The surface this nanobody covers is a stretch of β-strands and neighboring loops, where hydrophobic side chains lie beside glutamates and glutamines. It belongs to the general stress protein FMN-binding split barrel domain-containing protein from Exiguobacterium.

Target sequence: MTRTEHLEATRILQHLFNASSFVGIDFGSGPNHHLLYFKRDGNESWLSIEGPWYVHSSGPSFNEDEQLHHLVGLRRERVRSVRLTEDNPNLELTFESGSVLFVNGYHEQYESWQAGDARPLGGEHFLLVAMPQGDLAVFAEDDV

Starting nanobody: EVQLVESGGGLVQAGGSLRLSCVASGIALSPIYNAWYRQPPGNERDWVATIIRDKLFFADSVKGRFTVSRDNAKNTLYLQMNSLEPEDTATYYCWDRFGDIWGQGTLVTVSS

Predicted structure:
Amino acid sequence: MTRTEHLEATRILQHLFNASSFVGIDFGSGPNHHLLYFKRDGNESWLSIEGPWYVHSSGPSFNEDEQLHHLVGLRRERVRSVRLTEDNPNLELTFESGSVLFVNGYHEQYESWQAGDARPLGGEHFLLVAMPQGDLAVFAEDDV
Amino acid sequence: EVQLVESGGGLVQAGGSLRLSCVASGIALSPIYNAWYRQPPGNERDWVATIIRDKLFFADSVKGRFTVSRDNAKNTLYLQMNSLEPEDTATYYCWDRFGDIWGQGTLVTVSS
């Protein structure tokens, strides 16, 4: 991923998530294990997670059930900032409490995460996909 | 009601070609985001290819040999597989973002 592509992807992620509230989670039966919903001023955004993830606050690593408990504990919290790492497309959502949802952007076999805005059938304006093997795909429709 | 149906699999000699189809019913295929996966016998499901609008992404193992296309009028996603190798033997699945659903799969067997 080039520096220009990284900056553009970061700008889109900030547009989707900064100042949004984490308001919902679905447990999927397919490749989508956790689908997270965010709202800001009548707009909705989503983050689908299939790769390794954790919530980092201050403490040791936890098993999966403990991590789900911590994730649910972030409900209704606002996202303070979003960061995308350059080497792999790791995603860090820092919440106003200081807790960080980290999603590892590398998976050899599966797309690790996807993110987008909520739109009627027929098109997201923005879609990002952490592709297998550390690549990042970005779709942005230039509209208003 | 809502389903994806893969077809076009079969037995083929190494070096051969196959074209797989995935037809959606009960839902329109996403015009933006679709993917192909495969599950080799006794192994986990692996990513093969993704199409995002007009951009194509491929696993290294199939790059240059496979391609993807979508016909929105026929509600169909295609996987063209060329220069097939025995390691391509797998059940192939399509996936669609709008339905967040999988097809039932079509088996491809490549004999050496």
């Amino acid at each position: 991923m080039t520096r220009t592509e990284h900056l553009e992807a970061t700008r889109i992620l900030q547009h989707l998530f900064n100042a949004s509230s984490f308001v919902g989670i679905d447990f999927g039966s397919g490749p989508n294990h956790h689908l997270l919903y965010f709202k800001r001023d009548g707009n909705e955004s989503w983050l689908s997670i299939e790769g390794p993830w954790y919530v980092h606050s201050s403490g040791p690593s936890f098993n999966e059930d403990e991590q789900l408990h911590h994730l649910v504990g972030l409900r209704r919290e606002r996202v303070r900032s979003v960061r995308l790492t350059e080497d792999n497309p790791n995603l860090e959502l820092t919440f106003e409490s200081g807790s960080v949802l980290f999603v590892n952007g590398y998976h050899e076999q599966y797309e690790s995460w996807q993110a987008g805005d909520a739109r009627p059938l027929g098109g997201e304006h923005f879609l990002l996909v952490a592709m297998p093997q550390g690549d990042l795909a970005v779709f942005a429709e230039d509209d208003v | 009601e809502v389903q994806l149906v893969e077809s076009g699999g079969g037995l083929v000699q190494a070096g051969g070609s196959l074209r797989l189809s995935c037809v959606a019913s009960g839902i329109a295929l996403s015009p933006i985001y679709n993917a192909w996966y495969r599950q080799p016998p006794g192994n986990e499901r692996d990513w093969v290819a993704t199409i995002i609008r007009d951009k194509l992404f491929f696993a290294d193992s199939v790059k240059g040999r496979f391609t993807v296309s979508r016909d929105n009028a026929k509600n169909t996603l295609y996987l063209q597989m060329n220069s097939l190798e025995p390691e391509d033997t797998a059940t192939y699945y399509c996936w669609d973002r709008f339905g967040d659903i999988w097809g039932q799969g079509t088996l491809v067997t490549v004999s050496s």

All structures and effects here are computed rather than measured, with each effect reflecting how favorable the predicted interface looks. Residues are numbered sequentially along each chain, not by an antibody scheme. Mutations are always in the binder, and each variant is compared with the template, the best design so far.

## I32V/Y33W

This CDR1 pair is predicted to stabilize the complex greatly. Like the tyrosine, W33 hydrogen bonds to target E111 and packs against Q114, L127 and V129, a patch its larger ring may cover better. V32 gives up the isoleucine's contacts with target G123 and F139. The pose also shifts, and framework Y37 and W47 gain contacts with target Q109. Neither mutation can be credited alone, and both enter the template.

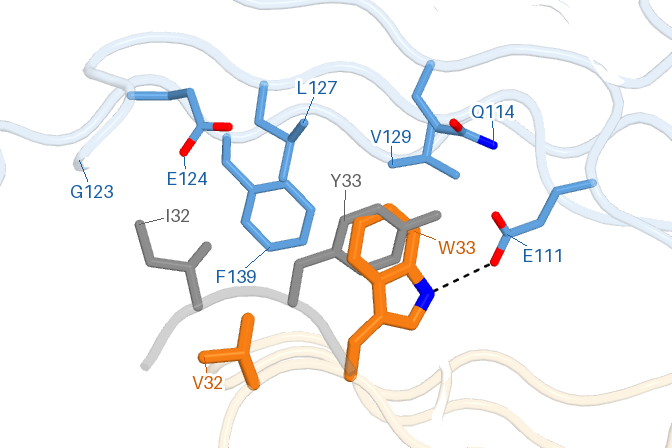
Y33W and I32V near target E111, Q114, L127, V129 and F139, with old side chains gray, new ones orange and target residues blue. In every panel, a dashed line is a polar contact in that particular model; the discussion ignores those that don't recur across predictions.

## R53K/K55T/F57W

These CDR2 mutations are predicted to destabilize the complex. K53 lacks the arginine's salt bridge to target E124 and its contact with L127. T55 loses the lysine's hydrogen bond to the target's V138 backbone and only grazes F139. W57 touches more of the target than phenylalanine does, adding D135 and F139, but apparently cannot compensate.

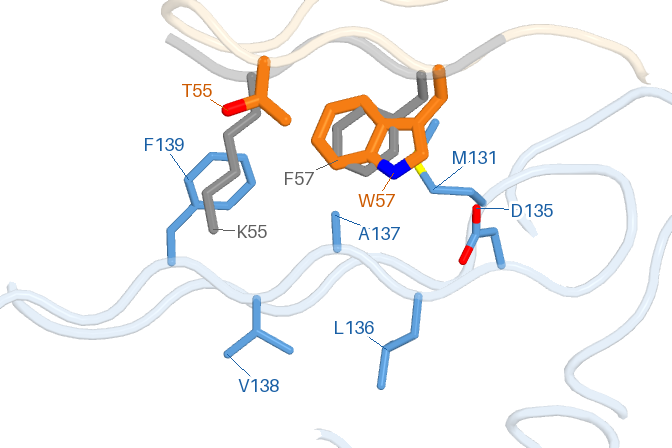
F57W and K55T beside target M131, D135, A137, V138 and F139.

## R97A/F98M

A large destabilization is predicted for this CDR3 pair. In the template, R97 forms salt bridges with target E50 and E111 and hydrogen bonds to Q114, while F98 rests against target L121. Alanine offers none of those polar interactions, and no reliable pose emerges.

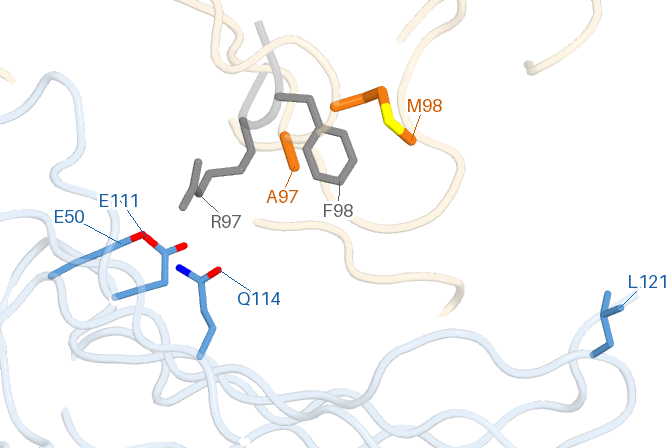
R97A and F98M with target E50, E111, Q114 and L121.

## T50Q/R97A

Combining T50Q with R97A is predicted to destabilize the complex severely, leaving its arrangement uncertain. The binder's T50, in CDR2, normally lies against target M131, where glutamine would be longer and more polar. Losing R97 is the shared feature with the previous variant, making it the likelier cause.

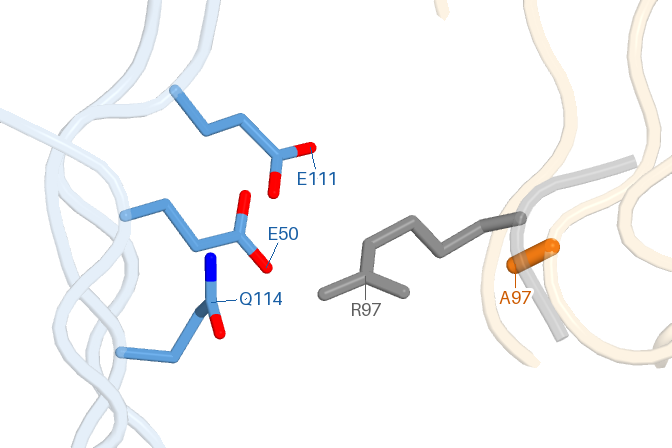
R97A, laid onto the template's pose, near target E50, E111 and Q114.

## T50I/R97V

With T50I/R97V, the complex is predicted to be far less stable and has no dependable pose. Isoleucine seems a reasonable partner for target M131, but valine at 97 would leave two target glutamates without their positive counterpart.

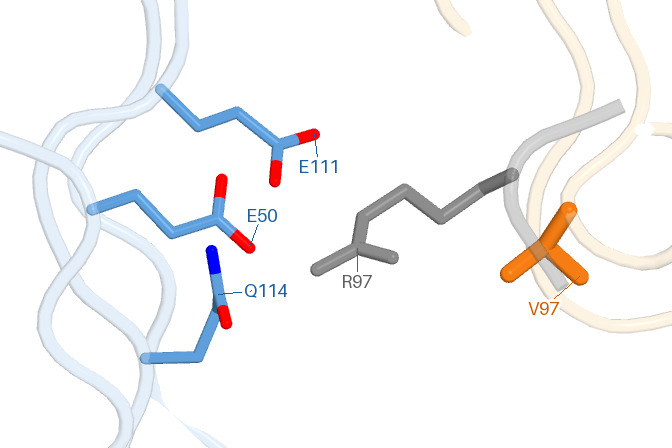
R97V, overlaid on the template's pose, with target E50, E111 and Q114.

## D54Y/R97N

The prediction for D54Y/R97N is a steep drop in stability. The binder's D54 sits near target E141, so removing its charge could ease repulsion. Any such benefit is hidden in a variant that cannot be placed reliably, probably because asparagine is too short and uncharged to replace R97.

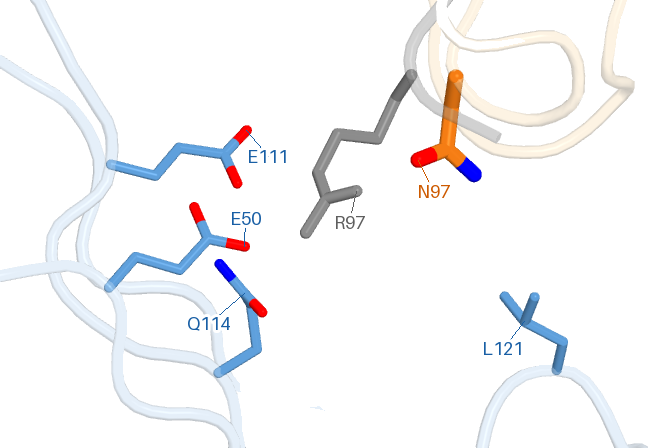
R97N, superimposed on the template's pose, near target E50, E111 and Q114.

## T50Y/F57N/R97G

This triple mutation is predicted to destabilize the complex heavily, and its pose is unresolved. It puts a bulky ring at 50, beside target M131, removes the F57 ring from target M131 and A137, and strips away the R97 side chain. Any of these could contribute.

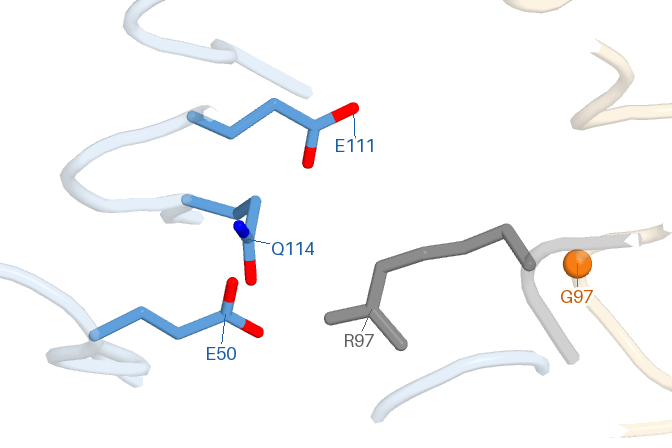
R97G, placed in the template's pose, with target E50, E111 and Q114.

## P31D/V32I

Changing CDR1 with P31D/V32I is predicted to stabilize the complex. Neither position touches the target consistently before or after, so contacts do not explain the gain, though replacing proline might let the loop settle differently. Both mutations join the template, restoring the original isoleucine at 32.

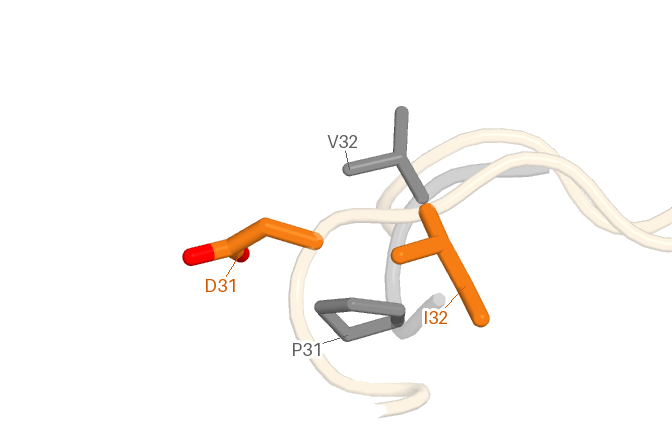
V32I and P31D, with no target residue close enough to draw.

## A28T/F58Y

Together, A28T in CDR1 and F58Y in CDR2 are predicted to destabilize the complex. Neither site has a steady target contact in either form, so the effect may be indirect. Elsewhere, binder I52 gains target M131, but W33 loses target L127 and R97 loses its salt bridge to E111.

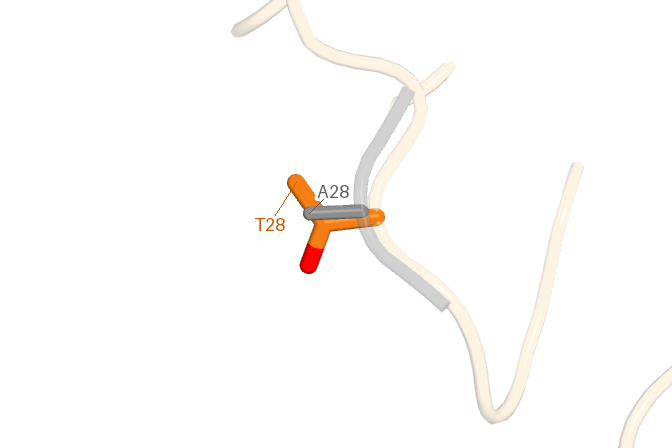
A28T, with no target residue near enough to show.

## F57Y/A59Q

Predicted stability falls sharply with F57Y/A59Q, and no convincing pose remains. Tyrosine adds a hydroxyl to a ring that lies on target M131 and A137, while glutamine enlarges a residue that just brushes target Q133. Either a poorly accommodated polar group or crowding could be responsible.

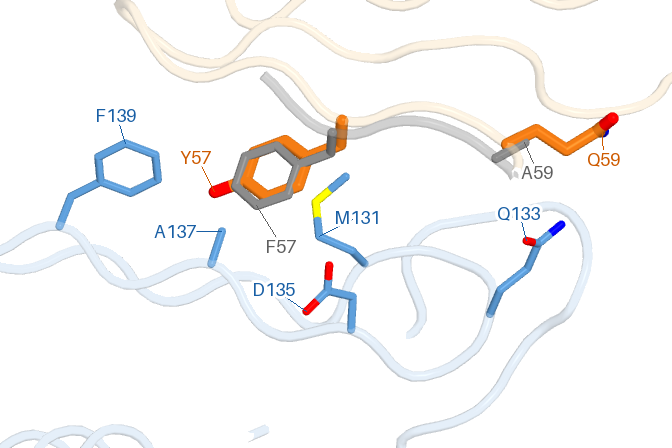
F57Y and A59Q near target M131, Q133 and A137.

## R53K/F57S

This pair is predicted to destabilize the complex substantially. K53 forms a salt bridge with target E141, replacing the arginine's contacts with E124 and F139. Serine loses the phenylalanine's packing on target M131 and A137, only skimming M131 and D135, and binder K55 loses its backbone partner, V138. Keeping a positive charge at 53 is apparently not enough.

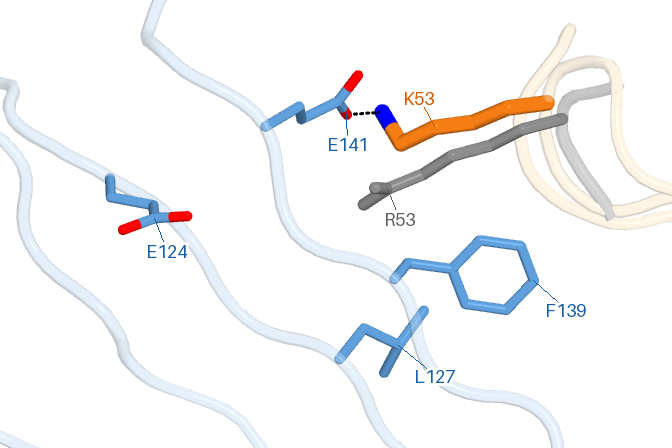
R53K among target E124, L127, F139 and E141.

## R53V/R97N

Replacing both arginines is predicted to leave the complex much less stable, without a trustworthy pose. Neither valine nor asparagine can form the salt bridges that tie binder R53 to target E124 and binder R97 to target E50 and E111.

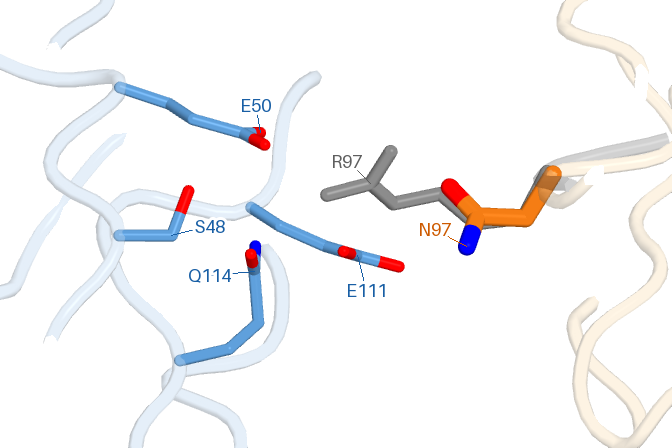
R97N, laid over the template's pose, near target E50, E111 and Q114.

## I52V/R53V/K55E

Strong destabilization is predicted for these CDR2 mutations, with the binder's placement uncertain. All three original residues pack against target F139, and I52 also touches V129. The valines shorten that cover, V53 cannot pair with target E124, and E55 brings negative charge to an already acidic region.

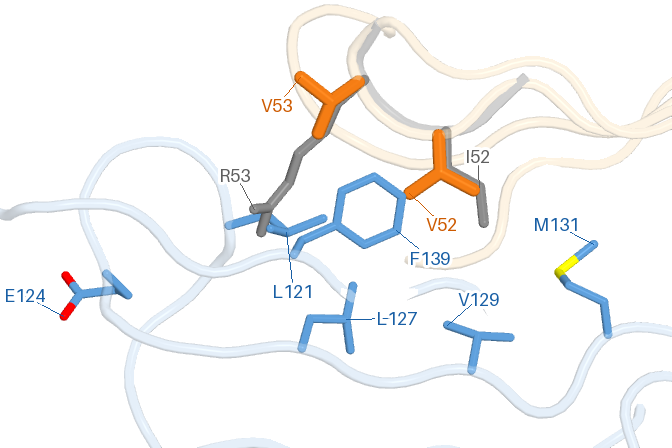
I52V and R53V with target E124, L127, V129 and F139.

## I52T/A59P

The I52T/A59P variant is predicted to destabilize the complex markedly and yields no clear pose. Threonine puts a smaller, polar side chain against hydrophobic target V129 and F139. Proline at 59 might also distort the binder's backbone near target Q133.

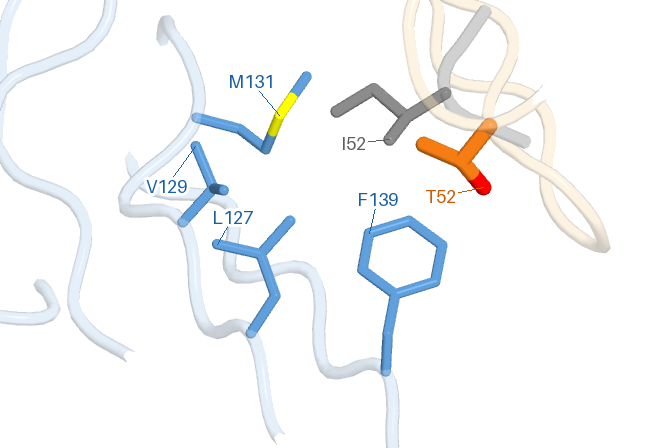
I52T facing target L127, V129, M131 and F139.

## K55Q/A59L

Here the complex is predicted to lose a great deal of stability. Q55 still packs on target F139 but lacks the lysine's hydrogen bond to the V138 backbone. L59, like alanine, hardly reaches target Q133. Farther away, binder W33 loses target L127, and framework Y37 and D46 lose contacts with Q109, suggesting a wider loosening.

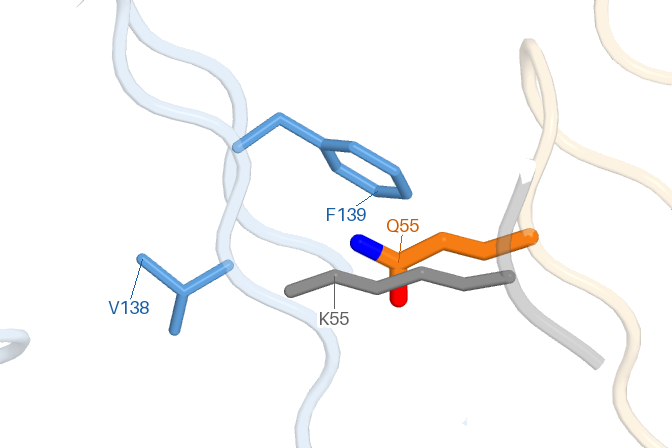
K55Q beside target V138 and F139.

## F57L/A59D

F57L/A59D is predicted to destabilize the complex considerably, and its geometry is unclear. Leucine remains hydrophobic but lacks the flat ring that covers target M131 and A137. Aspartate adds negative charge near target Q133, with D135 in the vicinity.

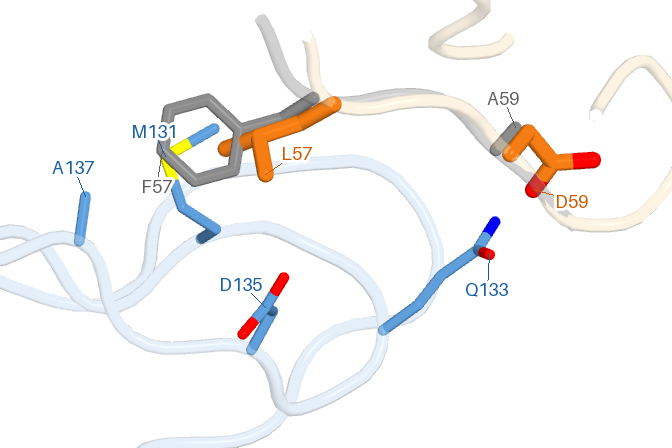
F57L and A59D, laid onto the template's pose, near target M131, Q133, D135 and A137.

## R97L/F98Y

For this CDR3 pair, the prediction is a major destabilization with no settled pose. F98 has no steady target contact in the current template, so suspicion falls on L97, whose hydrocarbon side chain cannot pair with target E50, E111 or Q114.

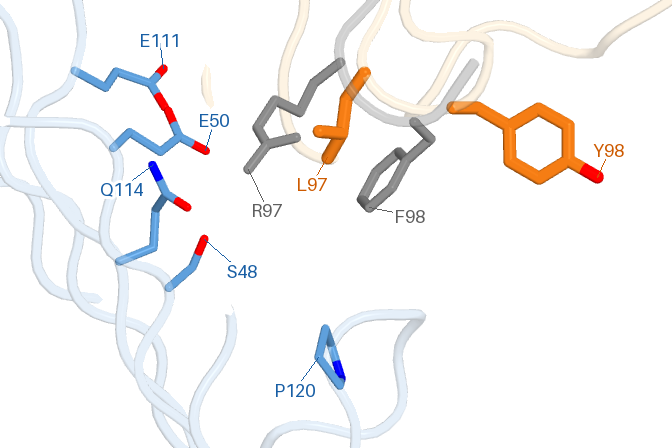
R97L and F98Y, overlaid on the template's pose, near target E50, E111 and Q114.

## A28T/N34A/G99N

These mutations in CDR1 and CDR3 are predicted to stabilize the complex, and all three are carried forward. None of the positions contacts the target steadily, before or after. They might adjust the loops holding binder W33 and R97, but the contacts give no explanation. A28T also appears in a destabilizing variant, so its own effect is unknown.

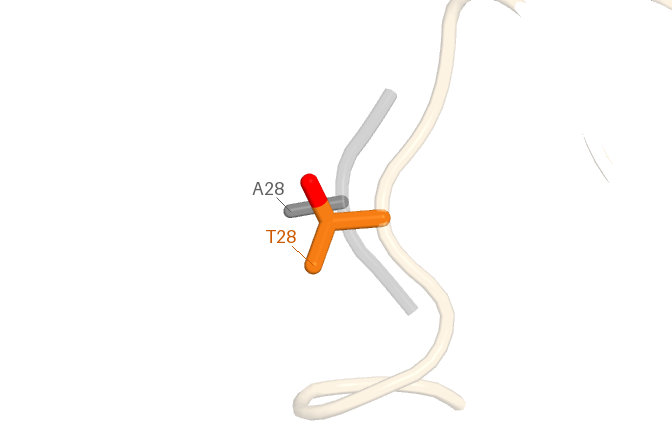
A28T, with no target residue within drawing range.

## What the target wants

The best design overall is this last template, with a confidently modelled interface and a complex predicted to be far more stable than the starting one. It carries A28T, P31D, Y33W, N34A and G99N.

Final nanobody: EVQLVESGGGLVQAGGSLRLSCVASGITLSDIWAAWYRQPPGNERDWVATIIRDKLFFADSVKGRFTVSRDNAKNTLYLQMNSLEPEDTATYYCWDRFNDIWGQGTLVTVSS

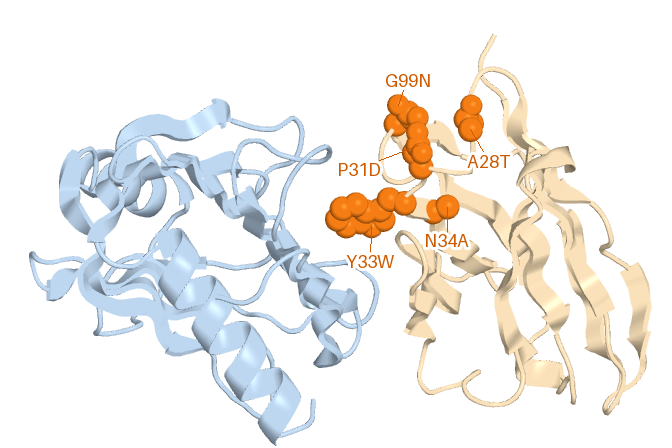
The whole final complex, with the target pale blue, the binder pale orange and side chains that differ from the start as orange spheres.

The predictions favor arginine at binder position 97, facing target E50, E111 and Q114. Every variant lacking it loses a reliable pose, although each carries other mutations too. Beside it, they favor a large aromatic hydrogen bond donor, W33, reaching target E111, L121, L127 and V129.

In CDR2, the favored set is hydrophobic I52 on target V129 and F139, F57 on M131 and A137, and small T50 against M131. Long, positive side chains complete it, with R53 pairing with target E124 and K55 bonding to the V138 backbone. Framework Y37, D46 and W47 hold the target's Q109 loop.

Since mutations always come in groups, the cautions are inferences: avoid neutral residues at 97, smaller or more polar ones at 52 and 57, loss of the long basic side chains at 53 and 55, and replacements for the small alanine at 59.